The target is [ribosomal protein bS18]-alanine N-acetyltransferase from Gammaproteobacteria.

Target sequence: MTSDDLLKVASIEKQSTAFPWSLKHFQDCLKAGHQAWVMCDSDQQIVCFTVVQKVVDELHLLNICVQRQQQGQGFGKTMLNHVIQHAKQLGSVLIVLEVRRSNAKAQSLYNKAGFNEMSVRRDYYPAKQGREDAILMGLDLDLLSLFGASS

Starting minibinder: MSEESKKRVRNILLDYWKRYEDDLSKQPFFVLQIAFRTRTYRVADQILEYDEENYEVVYDIIDEVIEEVRKESQ

All structures and outcomes here are computed rather than measured, so real binding may differ.

## Round 1: L24F, F30S, V31L and Y41H

With these four swaps, the binder is predicted to bind far more weakly than the starting design. Originally, binder L24 rests against target V56, F30 against target L62 and Y41 against target M118, while V31 only grazes the target. The variant has no reliable placement, so its contacts are unknown. Shrinking F30 and Y41 could cost hydrophobic contact, but no single swap can be blamed.

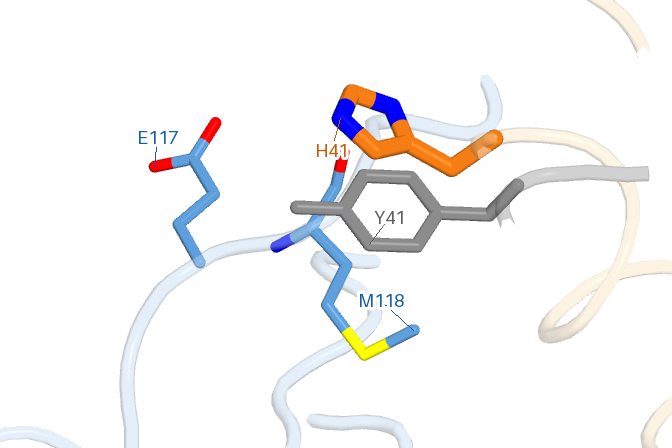
Y41H near target E117 and M118, overlaid on the earlier pose, with the old side chain gray, the new one orange and target residues blue. In every panel, a dashed line is a polar contact in that particular model; the discussion ignores those that don't recur across predictions.

## Round 2: Y16F and P28Q

This pair underperforms the starting design in silico by a wide margin. Binder Y16, in helix 1, leans on target V56, while P28, in the loop before helix 2, has no lasting target contact. One swap removes a hydroxyl and the other frees a constrained backbone. The model cannot place the variant with confidence, and the two effects cannot be separated.

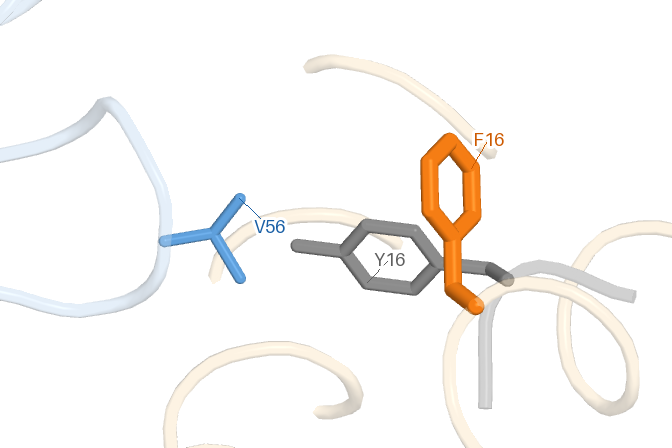
Y16F beside target V56, overlaid on the earlier pose.

## Round 3: P28L

P28L alone is expected to hurt badly. Binder P28 has no persistent contact to lose, yet with leucine there the complex becomes uncertain. Proline restricts the backbone, so it may hold the loop in a shape that presents helix 2 to the target.

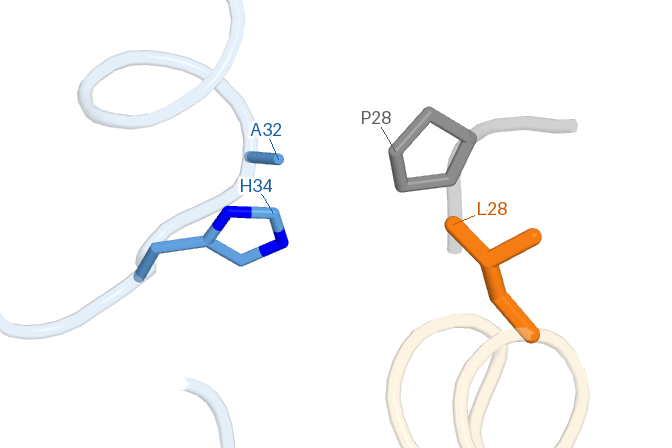
P28L near target A32 and H34, overlaid on the earlier pose.

## Round 4: L24I, V31I, A35Y and Y55F

Predicted binding is sharply reduced by these swaps, and no dependable binding mode emerges. Binder L24 originally touches target V56, while V31, A35 and Y55 only skim the surface. Three swaps are conservative, but A35Y puts a large ring where a methyl group faces target V55, E58 and H60. Crowding is plausible, though untested on its own.

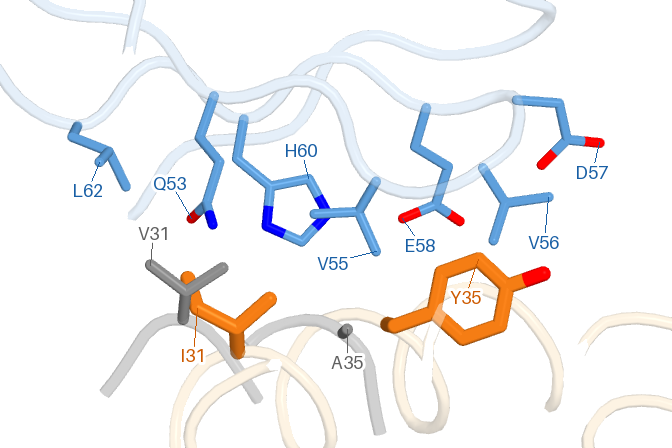
A35Y and V31I with target Q53, V55, V56, D57, E58, H60 and L62.

## Round 5: P28A

With P28A, the binder is predicted to bind much more weakly, and again its placement is unclear. Alanine is small, so excess bulk is unlikely to be the problem at binder position 28. The shared loss of the proline ring fits both this result and that of leucine.

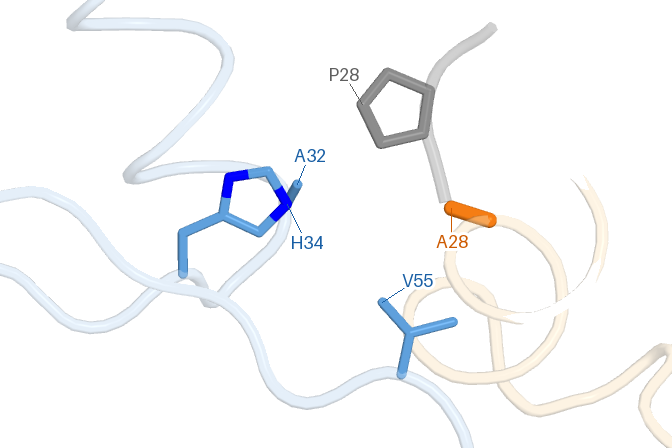
P28A near target A32, H34 and V55, overlaid on the earlier pose.

## Round 6: Q27Y

Q27Y leaves predicted binding essentially unchanged. Binder Q27, in the same loop, lies against target Q53. Tyrosine keeps that contact, reaches target V55 and hydrogen-bonds to the backbone of target K54. The position has room for a ring, but the added contacts bring no clear gain, and the starting design stays.

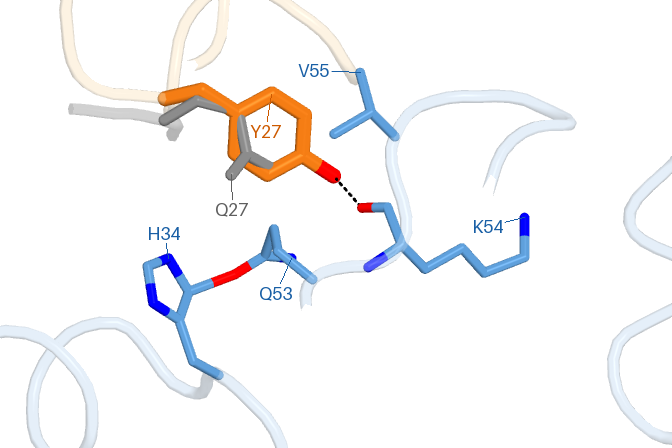
Q27Y with target H34, Q53, K54 and V55.

## Round 7: I34T and A35V

Together these perform about as well in silico as the starting design. In helix 2, binder I34 sits against target H60 and E98. Threonine keeps the H60 contact and hydrogen-bonds to target R121, while V35 meets target V55 more fully than alanine does.

Elsewhere, binder D23 loses its hydrogen bond to the target V56 backbone, and binder R37 loses its salt bridge with target E98. Gains and losses may cancel, and neither swap is kept.

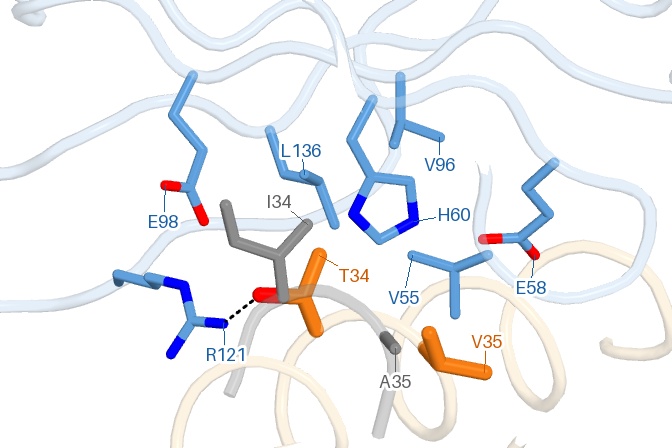
I34T and A35V with target V55, E58, H60, V96, E98, R121 and L136.

## Round 8: Q33K

Q33K makes little difference to predicted binding. Binder Q33, in helix 2, only brushes target R121 and Y124, and lysine makes no sustained contact. A positive side chain has little to gain beside an arginine, but there is also little to lose here. Glutamine stays.

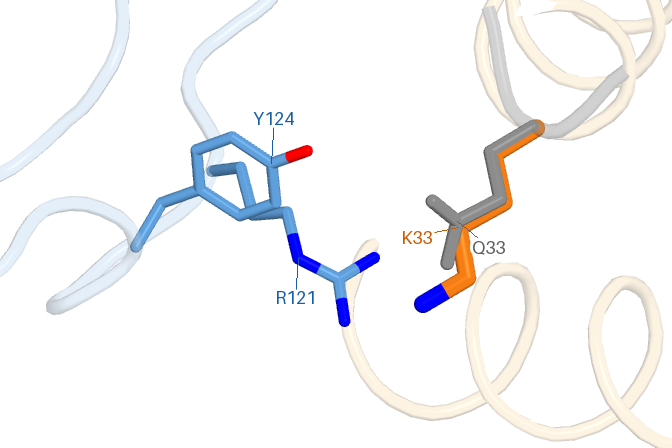
Q33K near target R121 and Y124.

## Round 9: V31I and T38S

This pair outperforms the starting design in silico. Both positions are in helix 2. Binder V31 only grazes target V55, H60 and L62, whereas isoleucine, one carbon larger, settles against V55 and L62. Binder T38 rests on target E58, and serine hydrogen-bonds to that carboxylate. Binder R42 also gains contact with target L94.

A snugger hydrophobic fit and a better-placed hydroxyl could each contribute. V31I also appears in round 4, which suggests that its companions drive that loss. Both swaps carry forward into the best design so far.

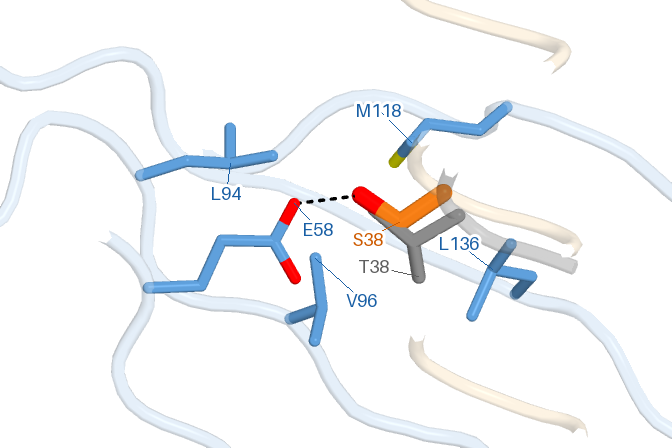
T38S with target E58, L94, V96, M118 and L136.

## Round 10: P28E

Predicted binding drops steeply with P28E relative to the best design so far, and the variant finds no convincing position on the target. Hydrophobic, small and acidic replacements of binder P28 have now each done poorly alone. That points to a role in loop shape, and the loss of proline could explain round 2 as well.

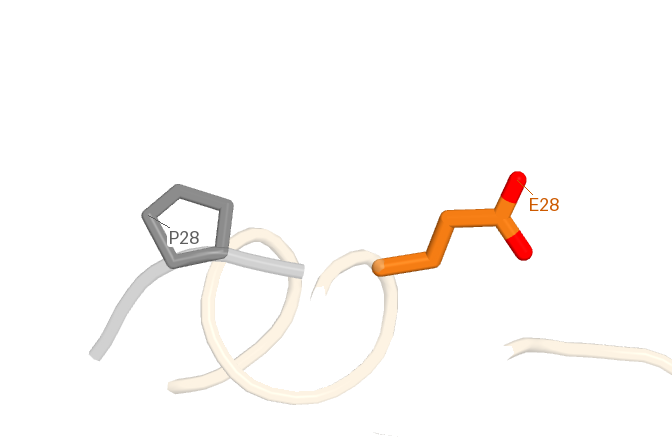
P28E overlaid on the earlier pose, with no target residue close enough to draw.

## Round 11: Y20N, F30R, Y55F and V58I

With these swaps, the binder is predicted to bind more tightly than the best design so far. Binder F30 by now has only a glancing contact with target L62. Arginine instead forms a salt bridge with target E98 and both hydrogen-bonds to and lies against target Y124. Its long, charged side chain suits a site pairing a carboxylate with an aromatic hydroxyl.

Binder N20 keeps the contact Y20 has with target V56. In helix 3, Y55F gives up contact with target S119, and position 58 stays clear of the target with either residue. Binder I31 loses touch with target L62. F30R is the likeliest contributor, but it is not isolated, and all four swaps carry forward.

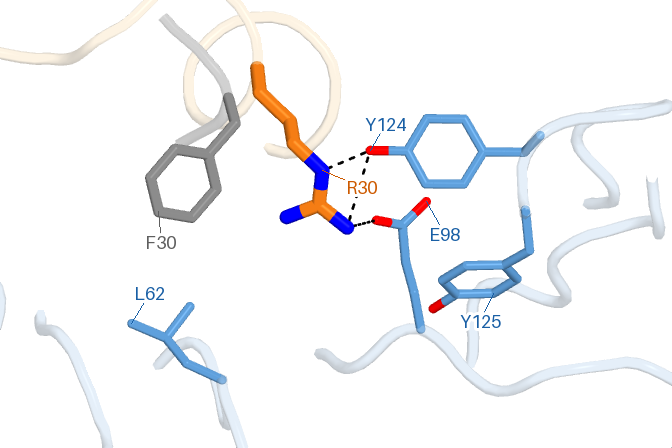
F30R with target L62, E98, Y124 and Y125.

## Round 12: D23R

D23R is expected to hurt severely compared with the best design so far. Binder D23, in helix 1, nestles against target V56 and hydrogen-bonds to its backbone. A short carboxylate can accept a hydrogen bond from a backbone NH, which the arginine side chain cannot. The variant's placement is too uncertain to confirm that explanation. Round 7 loses the same bond without a net penalty, so added length or reversed charge may matter too.

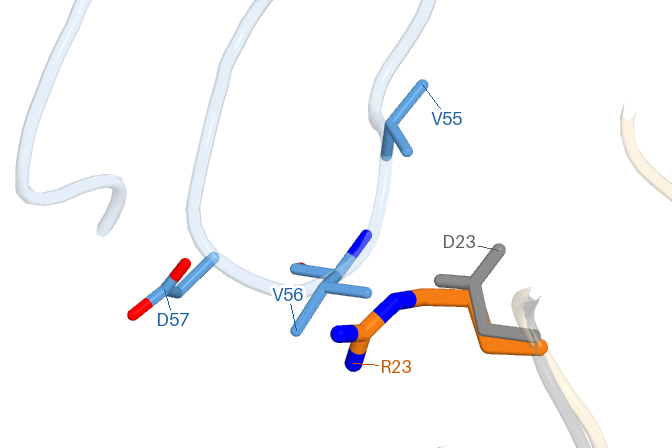
D23R near target V55, V56 and D57, overlaid on the earlier pose.

## Round 13: R30L and Y50E

Predicted binding is reduced with this pair, so the best design so far stands. Leucine cannot reproduce binder R30's salt bridge with target E98 or its hydrogen bond to target Y124, and it only skims that ring. Binder Y50, in the loop before helix 3, lightly touches target M118, while glutamate makes no lasting contact. The result supports a role for R30, although Y50E may share the cost.

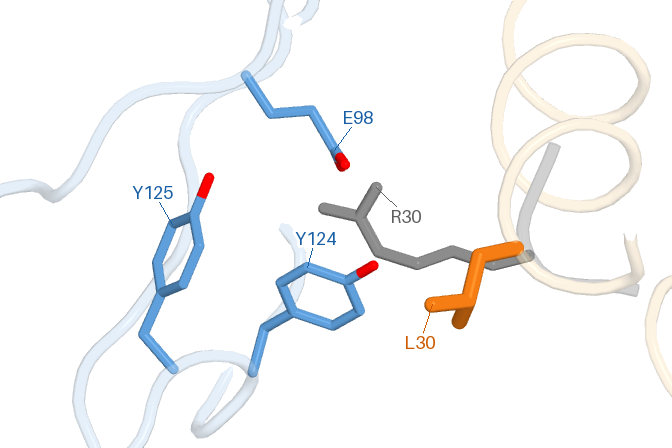
R30L with target E98, Y124 and Y125.

## Round 14: I34M and A44N

These swaps heavily underperform the best design so far in silico, leaving the complex poorly defined. Binder I34 fits against target H60 and E98, where a longer, more flexible methionine may sit less well. Binder A44 has no regular target contact, but asparagine is less favorable in a helix and could weaken helix 2. Either swap may be responsible.

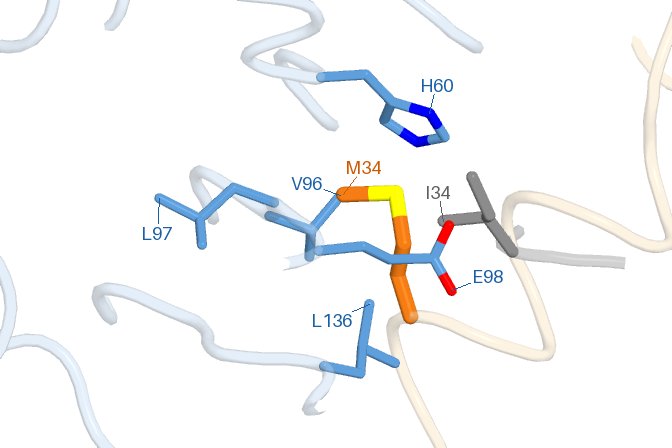
I34M near target H60, V96, L97, E98 and L136, overlaid on the earlier pose.

## Round 15: I34P, A35F, S38A and A44L

This set is predicted to bind far more weakly than the best design so far, with no trustworthy arrangement on the target. All four swaps lie in binder helix 2. Proline could kink the helix where I34 meets target H60 and E98, phenylalanine adds bulk facing target V55, and S38A removes the hydroxyl that bonds to target E58. A44L affects a position with no firm contact. The individual costs remain unknown.

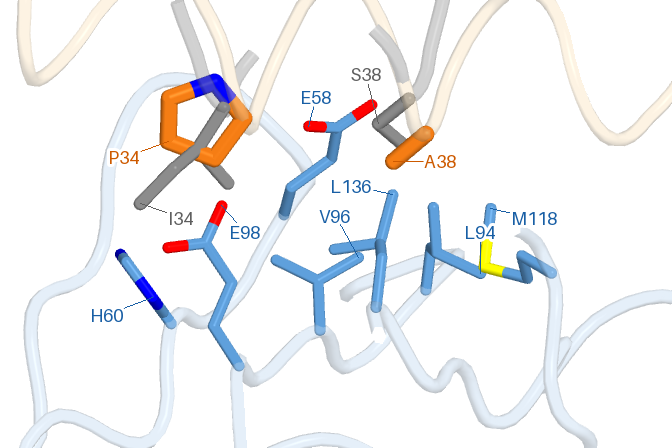
S38A and I34P with target E58, H60, L94, V96, E98, M118 and L136.

## Round 16: N20S, R30Y, I34V and R42E

Predicted binding is greatly reduced against the best design so far, and the model settles on no clear complex. Binder R42 forms salt bridges with target D57 and E58, so glutamate there would be expected to repel both. R30Y removes the charge that pairs with target E98, while N20S and I34V shorten side chains touching target V56 and H60, respectively. Charge mismatch is a reasonable suspect, but no swap is isolated.

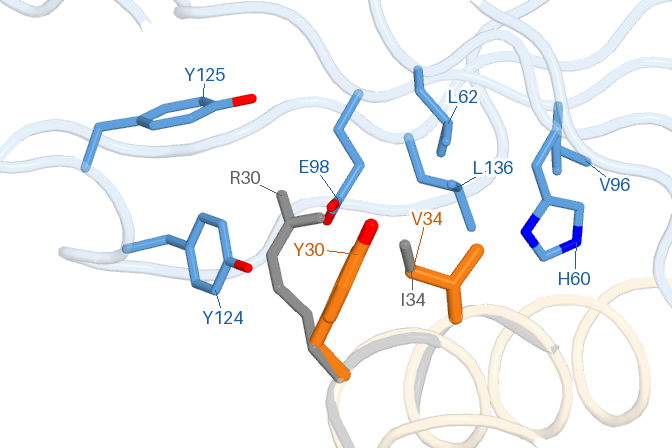
I34V and R30Y near target H60, L62, V96, E98, Y124, Y125 and L136, overlaid on the earlier pose.

## Round 17: Q33W and S38R

The pair is expected to hurt a great deal. In the best design so far, binder Q33 now hydrogen-bonds to target R121, and S38 to target E58. Both replacements are much larger. Arginine might seem a good partner for E58, but it may not fit where serine does. With the variant's placement unresolved, crowding remains a guess.

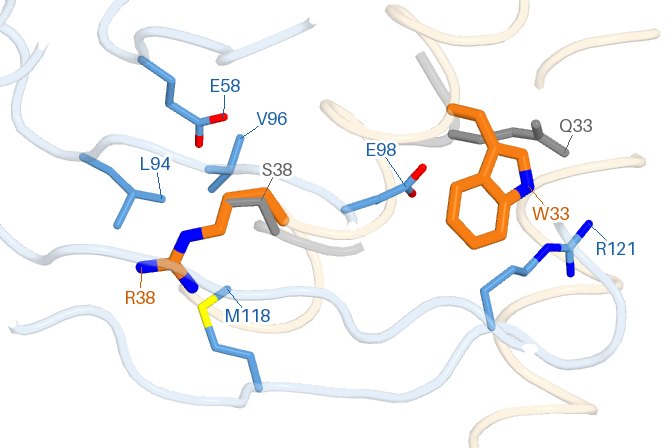
S38R and Q33W with target E58, L94, V96, E98, M118 and R121.

## Round 18: R37M

R37M improves predicted binding over the best design so far. Binder R37, in helix 2, forms a salt bridge with target E98 and touches target L136, but it also presses its positive charge close to target R121. Methionine keeps the L136 contact and adds one with target S119. Binder Y50 also gains a hydrogen bond to the target M118 backbone.

Because this swap comes alone, the gain is its own. Removing the repulsion probably outweighs losing the salt bridge, especially as binder R30 still pairs with target E98. The swap is kept.

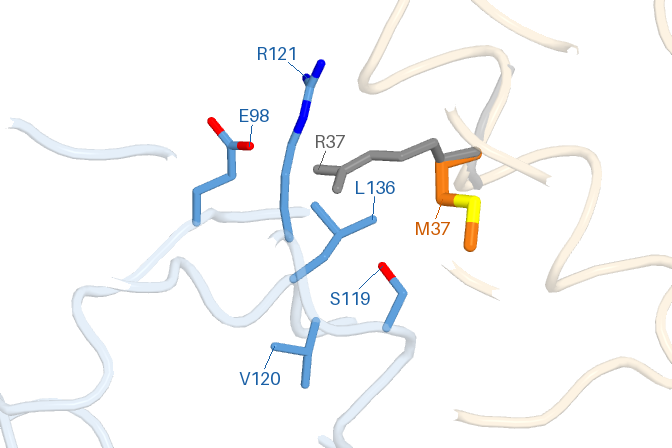
R37M with target E98, S119, V120, R121 and L136.

## What the predictions favor

The best design overall carries Y20N, F30R, V31I, R37M, T38S, Y55F and V58I. It far outperforms the starting design in silico, and its interface is modelled with confidence.

Final sequence: MSEESKKRVRNILLDYWKRNEDDLSKQPFRILQIAFMSRTYRVADQILEYDEENFEVIYDIIDEVIEEVRKESQ

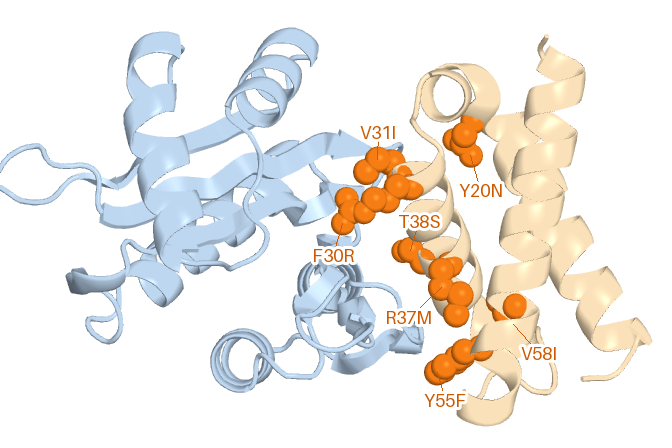
The final complex, with the target pale blue, the binder pale orange and side chains that differ from the start as orange spheres.

Helix 2 carries most of the interface. The predictions favor positive charge at binder R30, facing target E98, and at R42, facing target D57 and E58. At position 37, beside target R121 and L136, they favor a neutral, hydrophobic side chain. Binder I31 and I34 supply medium-sized hydrophobic groups against target V55, H60 and V96, while Y41 covers target M118. The small hydroxyl of binder S38 suits target E58. Of these preferences, only position 37 rests on a single-swap comparison.

On one flank, binder Y16, N20, D23 and L24 surround target V56, with aspartate at 23 strongly preferred to arginine. On the other, binder Y50, F55 and Y59 meet the target strand from M118 to R121. Binder positions 27 and 33 each tolerate the one swap tested alone there.

The clearest things to avoid are replacing binder P28, despite its lack of target contact, and placing arginine at 23. More tentatively, the predictions argue against bulky residues at 35 or 38, negative charge at 42 and helix-breaking residues in helix 2.